The target is an SCP2 domain-containing protein from Acidobacteriota.

Target sequence: MIPWNSLKSTLEQDPEFRYTIRHWTASLRLSVGDRHHAIRFEDGAVAAVEPCEADTPTDVFLAGPEEEWRELLRKVPRPFYQDPFFASVHHGIELNRDQLAYAAYYPALRRLVGVMREIANPTEGASA

Starting antibody Fv, with each chain numbered sequentially: VH: QVQLVQSGAEVKKPGASVKVSCKASGYISETDFFHWVRQAPGQRLEWMGDINFFTGIAGYNQKFKGRVTITRDTSASTAYMELSSLRSEDTAVYYCARSDLYIIDSWGQGTLVTVSS VL: DIVMTQSPLSLPVTPGEPASISCRSRQSLNLKLSNSLFAWYLQKPGQSPQLLIYKASNRFSGVPDRFSGSGSGTDFTLKISRVEAEDVGVYYCFQGLNSTSTFGGGTKLEIK

Structure prediction before any mutation:
Amino acid sequence: MIPWNSLKSTLEQDPEFRYTIRHWTASLRLSVGDRHHAIRFEDGAVAAVEPCEADTPTDVFLAGPEEEWRELLRKVPRPFYQDPFFASVHHGIELNRDQLAYAAYYPALRRLVGVMREIANPTEGASA
Amino acid sequence: QVQLVQSGAEVKKPGASVKVSCKASGYISETDFFHWVRQAPGQRLEWMGDINFFTGIAGYNQKFKGRVTITRDTSASTAYMELSSLRSEDTAVYYCARSDLYIIDSWGQGTLVTVSS
Amino acid sequence: DIVMTQSPLSLPVTPGEPASISCRSRQSLNLKLSNSLFAWYLQKPGQSPQLLIYKASNRFSGVPDRFSGSGSGTDFTLKISRVEAEDVGVYYCFQGLNSTSTFGGGTKLEIK
């Protein structure tokens, strides 16, 4: 479902995502069902995307069952799956709300889901 | 739109520091960034850095990293830029500006900082 | 980092005639650039800059429809279909990028 091998390079090549993570040294956990990956940011760069555990400490997370992620990553999402905040309010997607850092992370979370959606739904000439 | 009012002109000697303030009126959202941009006489606009007003996380143009500090006071709705180790080349008008994530749409009136012996 | 080059540096125009300003970017890496991070600003004499065009082609509120922006990637153009006296000033392009936002060198538009 998620092409983890290409996620790091795709995020690094996405100018909007790079802009949202500028100045960051932080970590983010993505949890899709029982599969967990940590994204590490160093001084505004995507330093790593690696498997991790459910309890790996990170500054921010975006998590949910595989079915919820499937809805979130549809090319044309169903109502309230358009971005991770709406999905966390109306559906079974979870994000942490560390009040000190939430505003800084939210634009990046929105663009991250957008990039993941593009990867999950390639256009012309690509295999799904 | 947010209205931005900056502190008044400053005259400084080389080696000193200057701190310019930028008071915002109107609504400031969680995604608002405050930018500092300077313009030396007859020169182009030069981006110095920005700060997420809500979180206080700042970033800087590498040219100024180590000499510039951008901060804010949420209770006063004010952003600050402090430039240290001043030299004559730092003589410029210093602007604050406000953006959402992508679009700078409001500018302060500018603050002239003159550095002379 | 990215270098933004505007041309021409000076643009004398007869009132009522069109004007065109180009902005080209150069970088050491072949990174994708986003129109969402590209804008045009006007600085009238003695004033702060003001937003004209955002996201490469969208006119900001209150900007006359004689102004238009186009382009993508590394090449952007600002056009004024019929220059008026109030259009004098310096035009700057702006590109957001990963670590540093950058302005172009400016194009001074003057009435001749």
């Amino acid at each position: 479902m998620i092409p983890w091998n290409s996620l790091k390079s795709t995020l690094e090549q996405d100018p909007e995502f790079r802009y949202t993570i500028r100045h960051w040294t932080a970590s983010l956990r993505l949890s899709v069902g029982d599969r967990h990956h940590a994204i590490r940011f160093e001084d505004g760069a995507v330093a790593a995307v690696e498997p991790c555990e459910a309890d790996t400490p990170t500054d921010v997370f975006l998590a949910g069952p595989e079915e919820e992620w499937r809805e979130l990553l549809r090319k044309v999402p169903r109502p309230f799956y358009q971005d991770p905040f709406f999905a966390s309010v109306h559906h079974g997607i979870e994000l942490n709300r560390d009040q000190l850092a939430y505003a800084a992370y939210y634009p990046a979370l929105r663009r991250l889901v957008g990039v993941m959606r593009e990867i999950a739904n390639p256009t012309e000439g690509a295999s799904a | 739109q947010v209205q931005l009012v900056q502190s008044g002109a400053e005259v400084k000697k080389p080696g000193a520091s200057v701190k310019v303030s930028c008071k915002a009126s109107g609504y400031i959202s969680e995604t608002d960034f405050f930018h500092w941009v300077r313009q030396a006489p007859g020169q182009r606009l030069e981006w110095m850095g920005d700060i997420n007003f809500f979180t206080g996380i700042a970033g800087y143009n590498q040219k100024f990293k180590g000499r510039v500090t951008i901060t804010r006071d949420t209770s006063a709705s004010t952003a600050y830029m402090e430039l240290s180790s001043l030299r004559s080349e730092d003589t410029a008008v210093y602007y604050c500006a406000r953006s959402d994530l992508y679009i700078i749409d409001s500018w302060g009136q500018g603050t002239l900082v003159t550095v002379s012996s | 980092d990215i270098v933004m080059t505007q041309s021409p540096l000076s643009l004398p125009v007869t009132p009522g005639e069109p004007a065109s300003i180009s902005c080209r970017s150069r970088q050491s890496l072949n990174l994708k650039l986003s129109n969402s991070l590209f804008a045009w600003y006007l600085q009238k004499p003695g004033q702060s800059p003001q937003l004209l065009i955002y996201k490469a082609s969208n006119r900001f509120s209150g900007v006359p429809d004689r102004f238009s922006g186009s382009g993508s990637g590394t090449d952007f153009t600002l056009k004024i279909s019929r220059v008026e006296a109030e259009d004098v000033g310096v035009y700057y392009c702006f590109q957001g990028l990963n670590s540093t936002s950058t302005f172009g060198g400016g194009t001074k538009l003057e009435i001749k």

Every structure and binding outcome here comes from computation rather than experiment.

## Light-chain S99T

Problem: What does light-chain S99T, which adds a methyl group in CDR-L3, do to the starting design?

Solution: It is predicted to strengthen binding, and the mutant becomes the baseline. Neither serine nor threonine makes steady contact with the target here, so the contacts do not explain the gain.

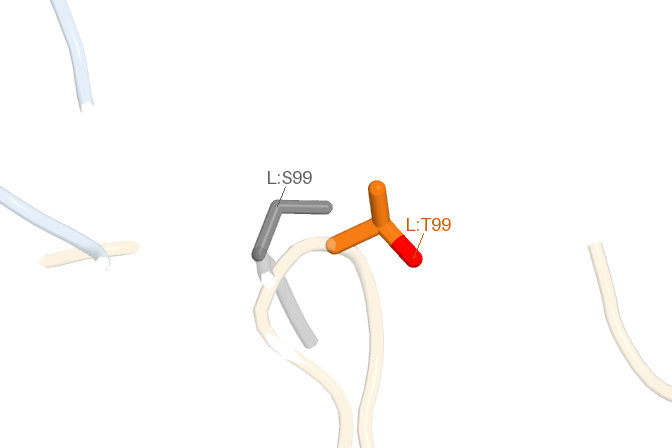
Light-chain S99T, with the old side chain gray and the new one orange; target residues, blue in these close-ups, are too distant to appear. In every panel, a dashed line is a polar contact in that particular model; the text counts only contacts that most of the models share.

## Heavy-chain G59L, light-chain G96K

Problem: Can two glycines take side chains, through heavy-chain G59L in CDR-H2 and light-chain G96K in CDR-L3?

Solution: The mutant ranks far worse. In the baseline, heavy-chain Gly59 hydrogen-bonds to target His23 through its backbone, and light-chain Gly96 grazes target Tyr19. The mutant cannot be placed reliably on the target. Either site may lack room for a side chain.

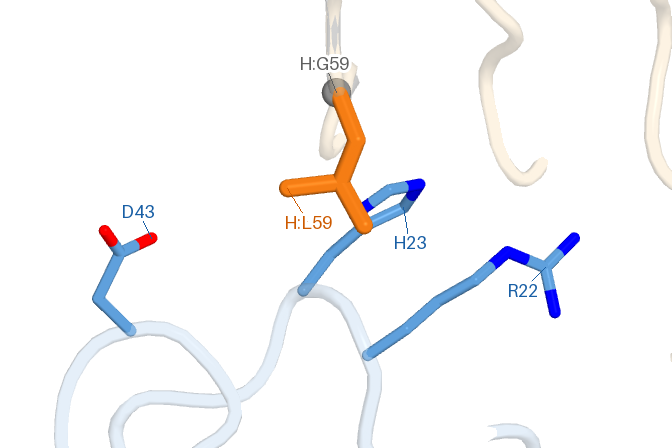
Heavy-chain G59L laid onto the baseline pose, with target Arg22, His23 and Asp43.

## Light-chain N30Q

Problem: Does lengthening an amide in CDR-L1 with light-chain N30Q matter?

Solution: Predicted binding is essentially unchanged, and the baseline stays. Neither amide holds a steady target contact, but the pose shifts. Heavy-chain Glu30 trades target Ala103 for Pro107 and a salt bridge to Arg110, and heavy-chain Phe33 gains target Tyr19. Meanwhile heavy-chain Leu101 leaves target Thr20, and light-chain Ser34 leaves target Pro15. The gains and losses seem to cancel.

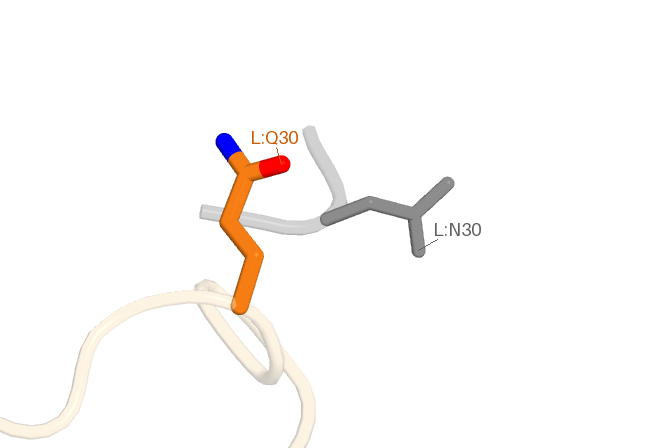
Light-chain N30Q, with the old binder laid onto the new pose and no target residue near enough to draw.

## Heavy-chain D50Y

Problem: What happens when heavy-chain D50Y replaces an acid in CDR-H2 with an aromatic ring?

Solution: The edit is predicted to impair binding severely. Heavy-chain Asp50 forms a salt bridge with target Arg22 and a hydrogen bond with His23, whereas the mutant has no dependable pose. Tyrosine is neutral and much larger, so it probably forfeits the charge pairing and crowds the site.

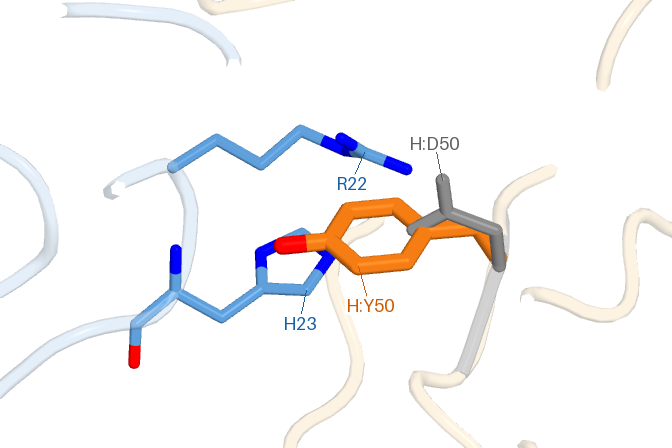
Heavy-chain D50Y laid onto the baseline pose, with target Arg22 and His23.

## Heavy-chain T55D

Problem: How does a negative charge fare in CDR-H2, introduced by heavy-chain T55D?

Solution: Predicted binding weakens sharply. Heavy-chain Thr55 rests against target Ala104, and with aspartate no convincing complex emerges. An alanine offers a carboxylate nothing in return for the water it sheds, which may explain the loss.

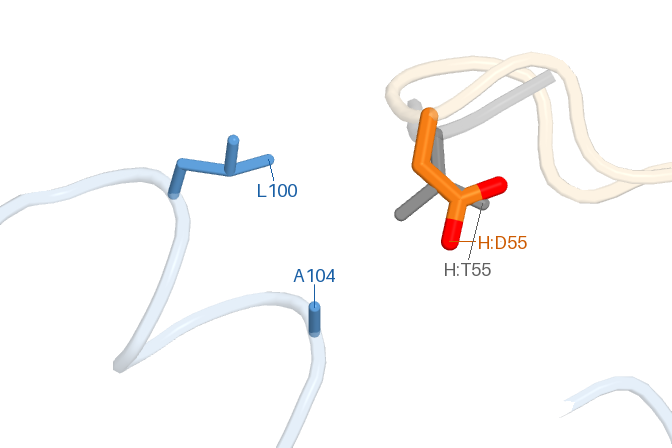
Heavy-chain T55D laid onto the baseline pose, with target Leu100 and Ala104.

## Light-chain S34N and G96V

Problem: What comes of enlarging two light-chain residues, with S34N in CDR-L1 and G96V in CDR-L3?

Solution: This pair ranks far below the baseline. Light-chain Ser34 lies against target Pro15 and light-chain Gly96 brushes target Tyr19, but the mutant's placement is uncertain. Both mutants that replace Gly96 fare badly, hinting at a tight space, though each carries a second edit.

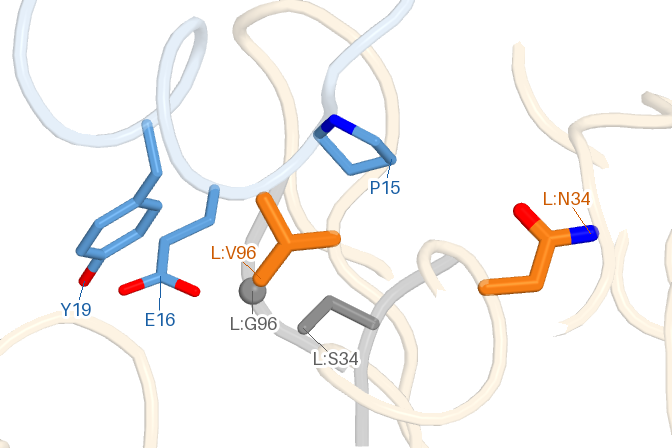
Light-chain S34N and G96V, with target Pro15, Glu16 and Tyr19.

## Heavy-chain A58E

Problem: How does heavy-chain A58E, a longer and charged side chain in CDR-H2, affect the design?

Solution: It is predicted to weaken binding greatly. Heavy-chain Ala58 only skims target His23, yet glutamate leaves the antibody without a reliable pose. So faint a contact explains little. One possibility is that the edit disturbs its heavy-chain neighbours Ile57 and Gly59, which both engage that histidine.

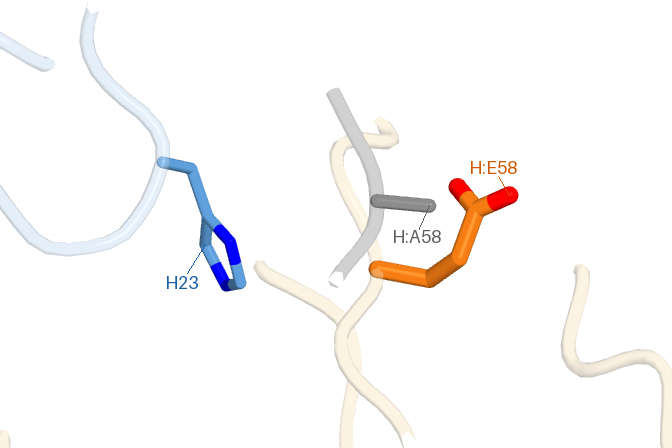
Heavy-chain A58E, with target His23.

## Heavy-chain Y102R, light-chain L33E

Problem: What follows from adding two charges, through heavy-chain Y102R in CDR-H3 and light-chain L33E in CDR-L1?

Solution: The mutant ranks worse. Heavy-chain Tyr102 sits against target Glu16 and Tyr19, while light-chain Leu33 just reaches target Pro15. Arginine could in principle pair with Glu16, but no trustworthy pose supports that. Losing the ring or the leucine's nonpolar surface may be responsible.

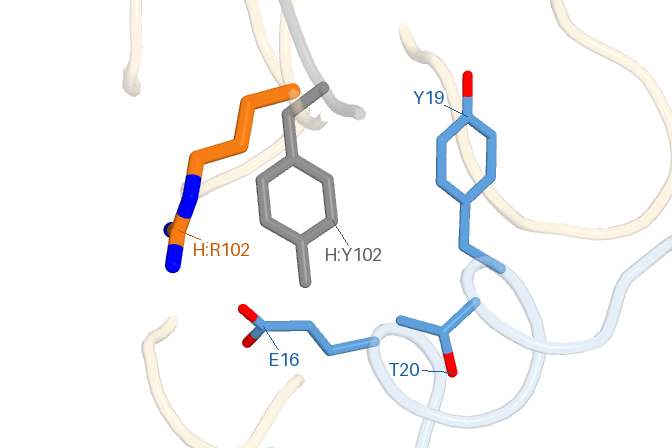
Heavy-chain Y102R laid onto the baseline pose, with target Glu16, Tyr19 and Thr20.

## Heavy-chain E30D and D100E

Problem: Does acid length matter, when heavy-chain E30D shortens one in CDR-H1 and D100E lengthens one in CDR-H3?

Solution: Together they are predicted to improve binding greatly, and this mutant becomes the baseline. Heavy-chain Glu30 hydrogen-bonds to target Gln99 and touches Ala103; Asp30 instead lies against target Pro107 and forms a salt bridge with Arg110. Heavy-chain position 100 has no steady target contact with either acid.

The pose also shifts. Heavy-chain Phe33, Phe54 and Leu101 gain target Tyr19, Pro107 and Glu16, respectively. Leu101 loses target Thr20, and light-chain Lys32 and Ser34 lose target Pro15. The salt bridge may help, but it also appears in the light-chain N30Q mutant without a net gain, and neither edit is tested alone.

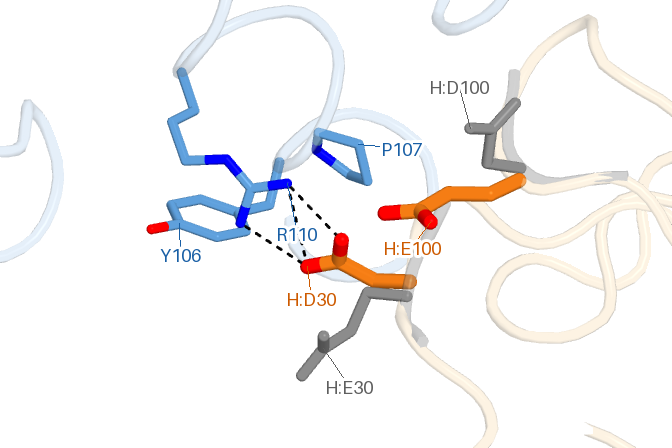
Heavy-chain E30D and D100E, with the old binder laid onto the new pose, beside target Tyr106, Pro107 and Arg110.

## Heavy-chain D30V and Y102R

Problem: What if heavy-chain D30V makes that CDR-H1 site nonpolar while Y102R adds charge to CDR-H3?

Solution: The predicted result is much weaker binding, with no well-defined pose. Valine cannot keep the salt bridge between heavy-chain Asp30 and target Arg110, and arginine removes the heavy-chain Tyr102 ring that now contacts target Pro15 and Tyr19. Either loss could contribute.

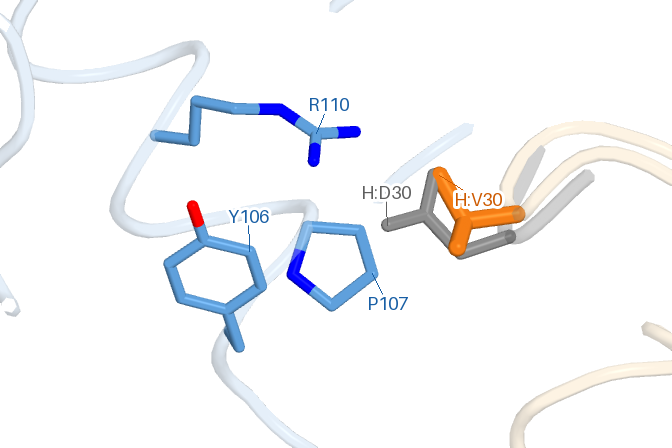
Heavy-chain D30V laid onto the baseline pose, with target Tyr106, Pro107 and Arg110.

## Heavy-chain G59H and L101H

Problem: How do two histidines fare, from heavy-chain G59H in CDR-H2 and L101H in CDR-H3?

Solution: They rank far worse than the baseline. There, the backbone of heavy-chain Gly59 bonds to target His23, and heavy-chain Leu101 nestles against target Glu16 and Tyr19. The mutant finds no credible fit. Bulk at 59 would be a cause shared with G59L, but a polar ring at 101 could also hurt.

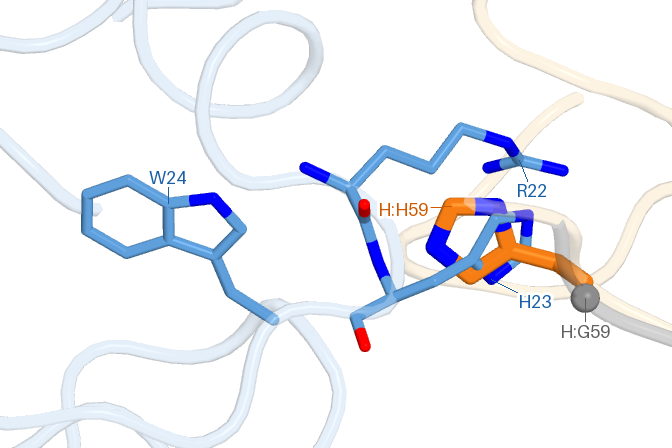
Heavy-chain G59H laid onto the baseline pose, with target Arg22, His23 and Trp24.

## Heavy-chain D50E and F54L

Problem: What do two conservative CDR-H2 edits, heavy-chain D50E and F54L, achieve?

Solution: They are predicted to impair binding badly. Heavy-chain Glu50 keeps the salt bridge to target Arg22 and the hydrogen bond to His23, though its packing moves from Arg22 to His23. Heavy-chain Leu54 loses the hold that phenylalanine has on target Ala103 and Pro107. Light-chain Gly96 also loses a backbone hydrogen bond to target Tyr19. The missing ring is a plausible cause, although the longer acid may share the blame.

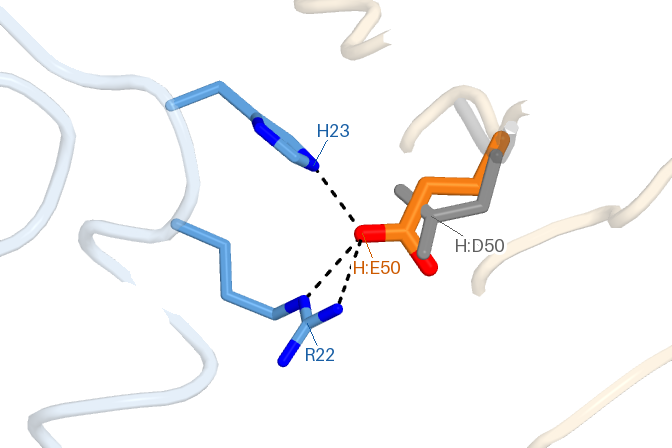
Heavy-chain D50E, with target Arg22 and His23.

## Heavy-chain L101S, light-chain S101G

Problem: What is the effect of trimming both third loops, with heavy-chain L101S and light-chain S101G?

Solution: The ranking drops steeply, and the pose becomes unreliable. Serine offers less surface than heavy-chain Leu101 to target Glu16 and Tyr19. Glycine lacks the hydroxyl of light-chain Ser101, a residue that hydrogen-bonds to target Arg22. The two effects cannot be separated.

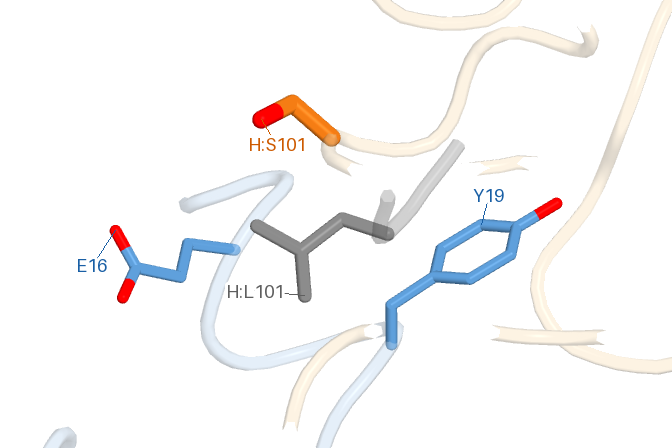
Heavy-chain L101S laid onto the baseline pose, with target Glu16 and Tyr19.

## Heavy-chain L101F, light-chain S36D

Problem: What results from heavy-chain L101F in CDR-H3 combined with light-chain S36D in CDR-L1?

Solution: The pair is predicted to strengthen binding and is carried into the baseline. Heavy-chain Phe101 keeps leucine's partners, target Glu16 and Tyr19, and light-chain Asp36 contacts target Pro15 as serine does. Nearby, heavy-chain Tyr102 gains packing and a hydrogen bond with target Glu16, and light-chain Asn30 gains a hydrogen bond to target Gln13. A large nonpolar residue at heavy-chain 101 would fit the histidine and serine results too, but no mutant isolates that position.

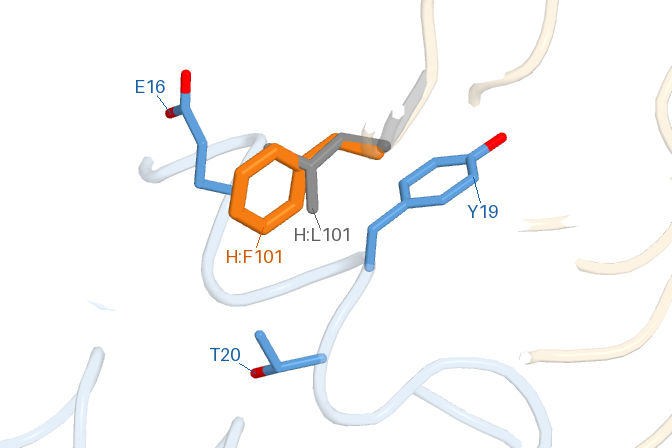
Heavy-chain L101F, with target Glu16, Tyr19 and Thr20.

## Heavy-chain T55F, light-chain T99Y

Problem: Can aromatics replace two threonines, through heavy-chain T55F in CDR-H2 and light-chain T99Y in CDR-L3?

Solution: Binding is predicted to weaken drastically. Heavy-chain Thr55 fits against target Ala104 and Pro107. Light-chain Thr99, initially without a steady partner, by now hydrogen-bonds to target Arg22 through its backbone and both touches and hydrogen-bonds to target Asp43. The mutant has no settled pose, perhaps because one or both rings are too large.

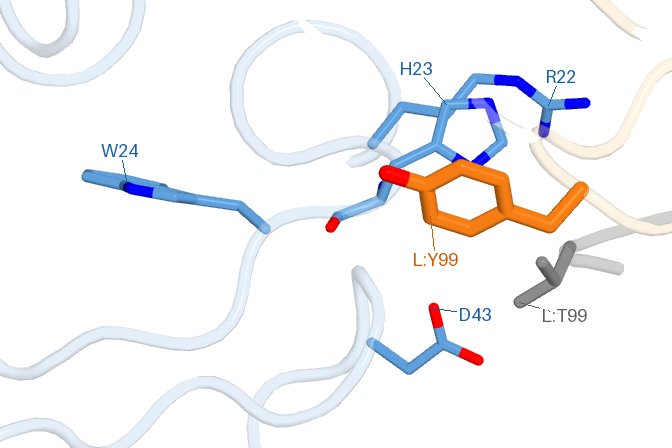
Light-chain T99Y laid onto the baseline pose, with target Arg22, His23, Trp24 and Asp43.

## The resulting design

The best design carries heavy-chain E30D, D100E and L101F with light-chain S99T and S36D. It ranks far better than the start, and its interface is predicted with confidence.

Final sequence: VH: QVQLVQSGAEVKKPGASVKVSCKASGYISDTDFFHWVRQAPGQRLEWMGDINFFTGIAGYNQKFKGRVTITRDTSASTAYMELSSLRSEDTAVYYCARSEFYIIDSWGQGTLVTVSS VL: DIVMTQSPLSLPVTPGEPASISCRSRQSLNLKLSNDLFAWYLQKPGQSPQLLIYKASNRFSGVPDRFSGSGSGTDFTLKISRVEAEDVGVYYCFQGLNTTSTFGGGTKLEIK

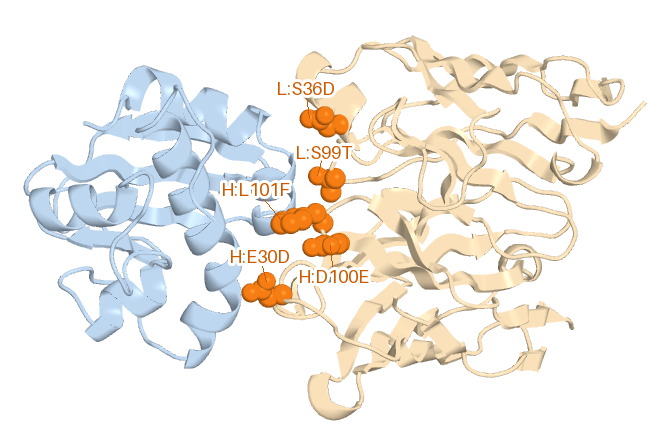
The final complex, with the target pale blue, the binder pale orange and side chains that differ from the start as orange spheres.

## What this target wants

At the target's Arg22 and His23 loop, the predictions favor a short acid at heavy-chain 50 and compact, polar threonine and serine at light-chain 99 and 101. Heavy-chain Phe33 and Ile57 supply the surrounding packing.

Along the target helix bearing Pro15, Glu16 and Tyr19, they favor aromatics at heavy-chain 101 and 102, supported by light-chain Leu33, Asp36 and Leu37. At target Ala103, Ala104 and Pro107, they favor heavy-chain Phe54 and a small, uncharged Thr55, with heavy-chain Asp30 pairing with target Arg110.

The edits to avoid most clearly, each tested alone, are tyrosine at heavy-chain 50 and acids at heavy-chain 55 or 58. Paired edits also argue, less directly, against replacing heavy-chain Gly59 or light-chain Gly96, against polar residues at heavy-chain 101 or arginine at 102, and against rings in place of heavy-chain Thr55 or light-chain Thr99.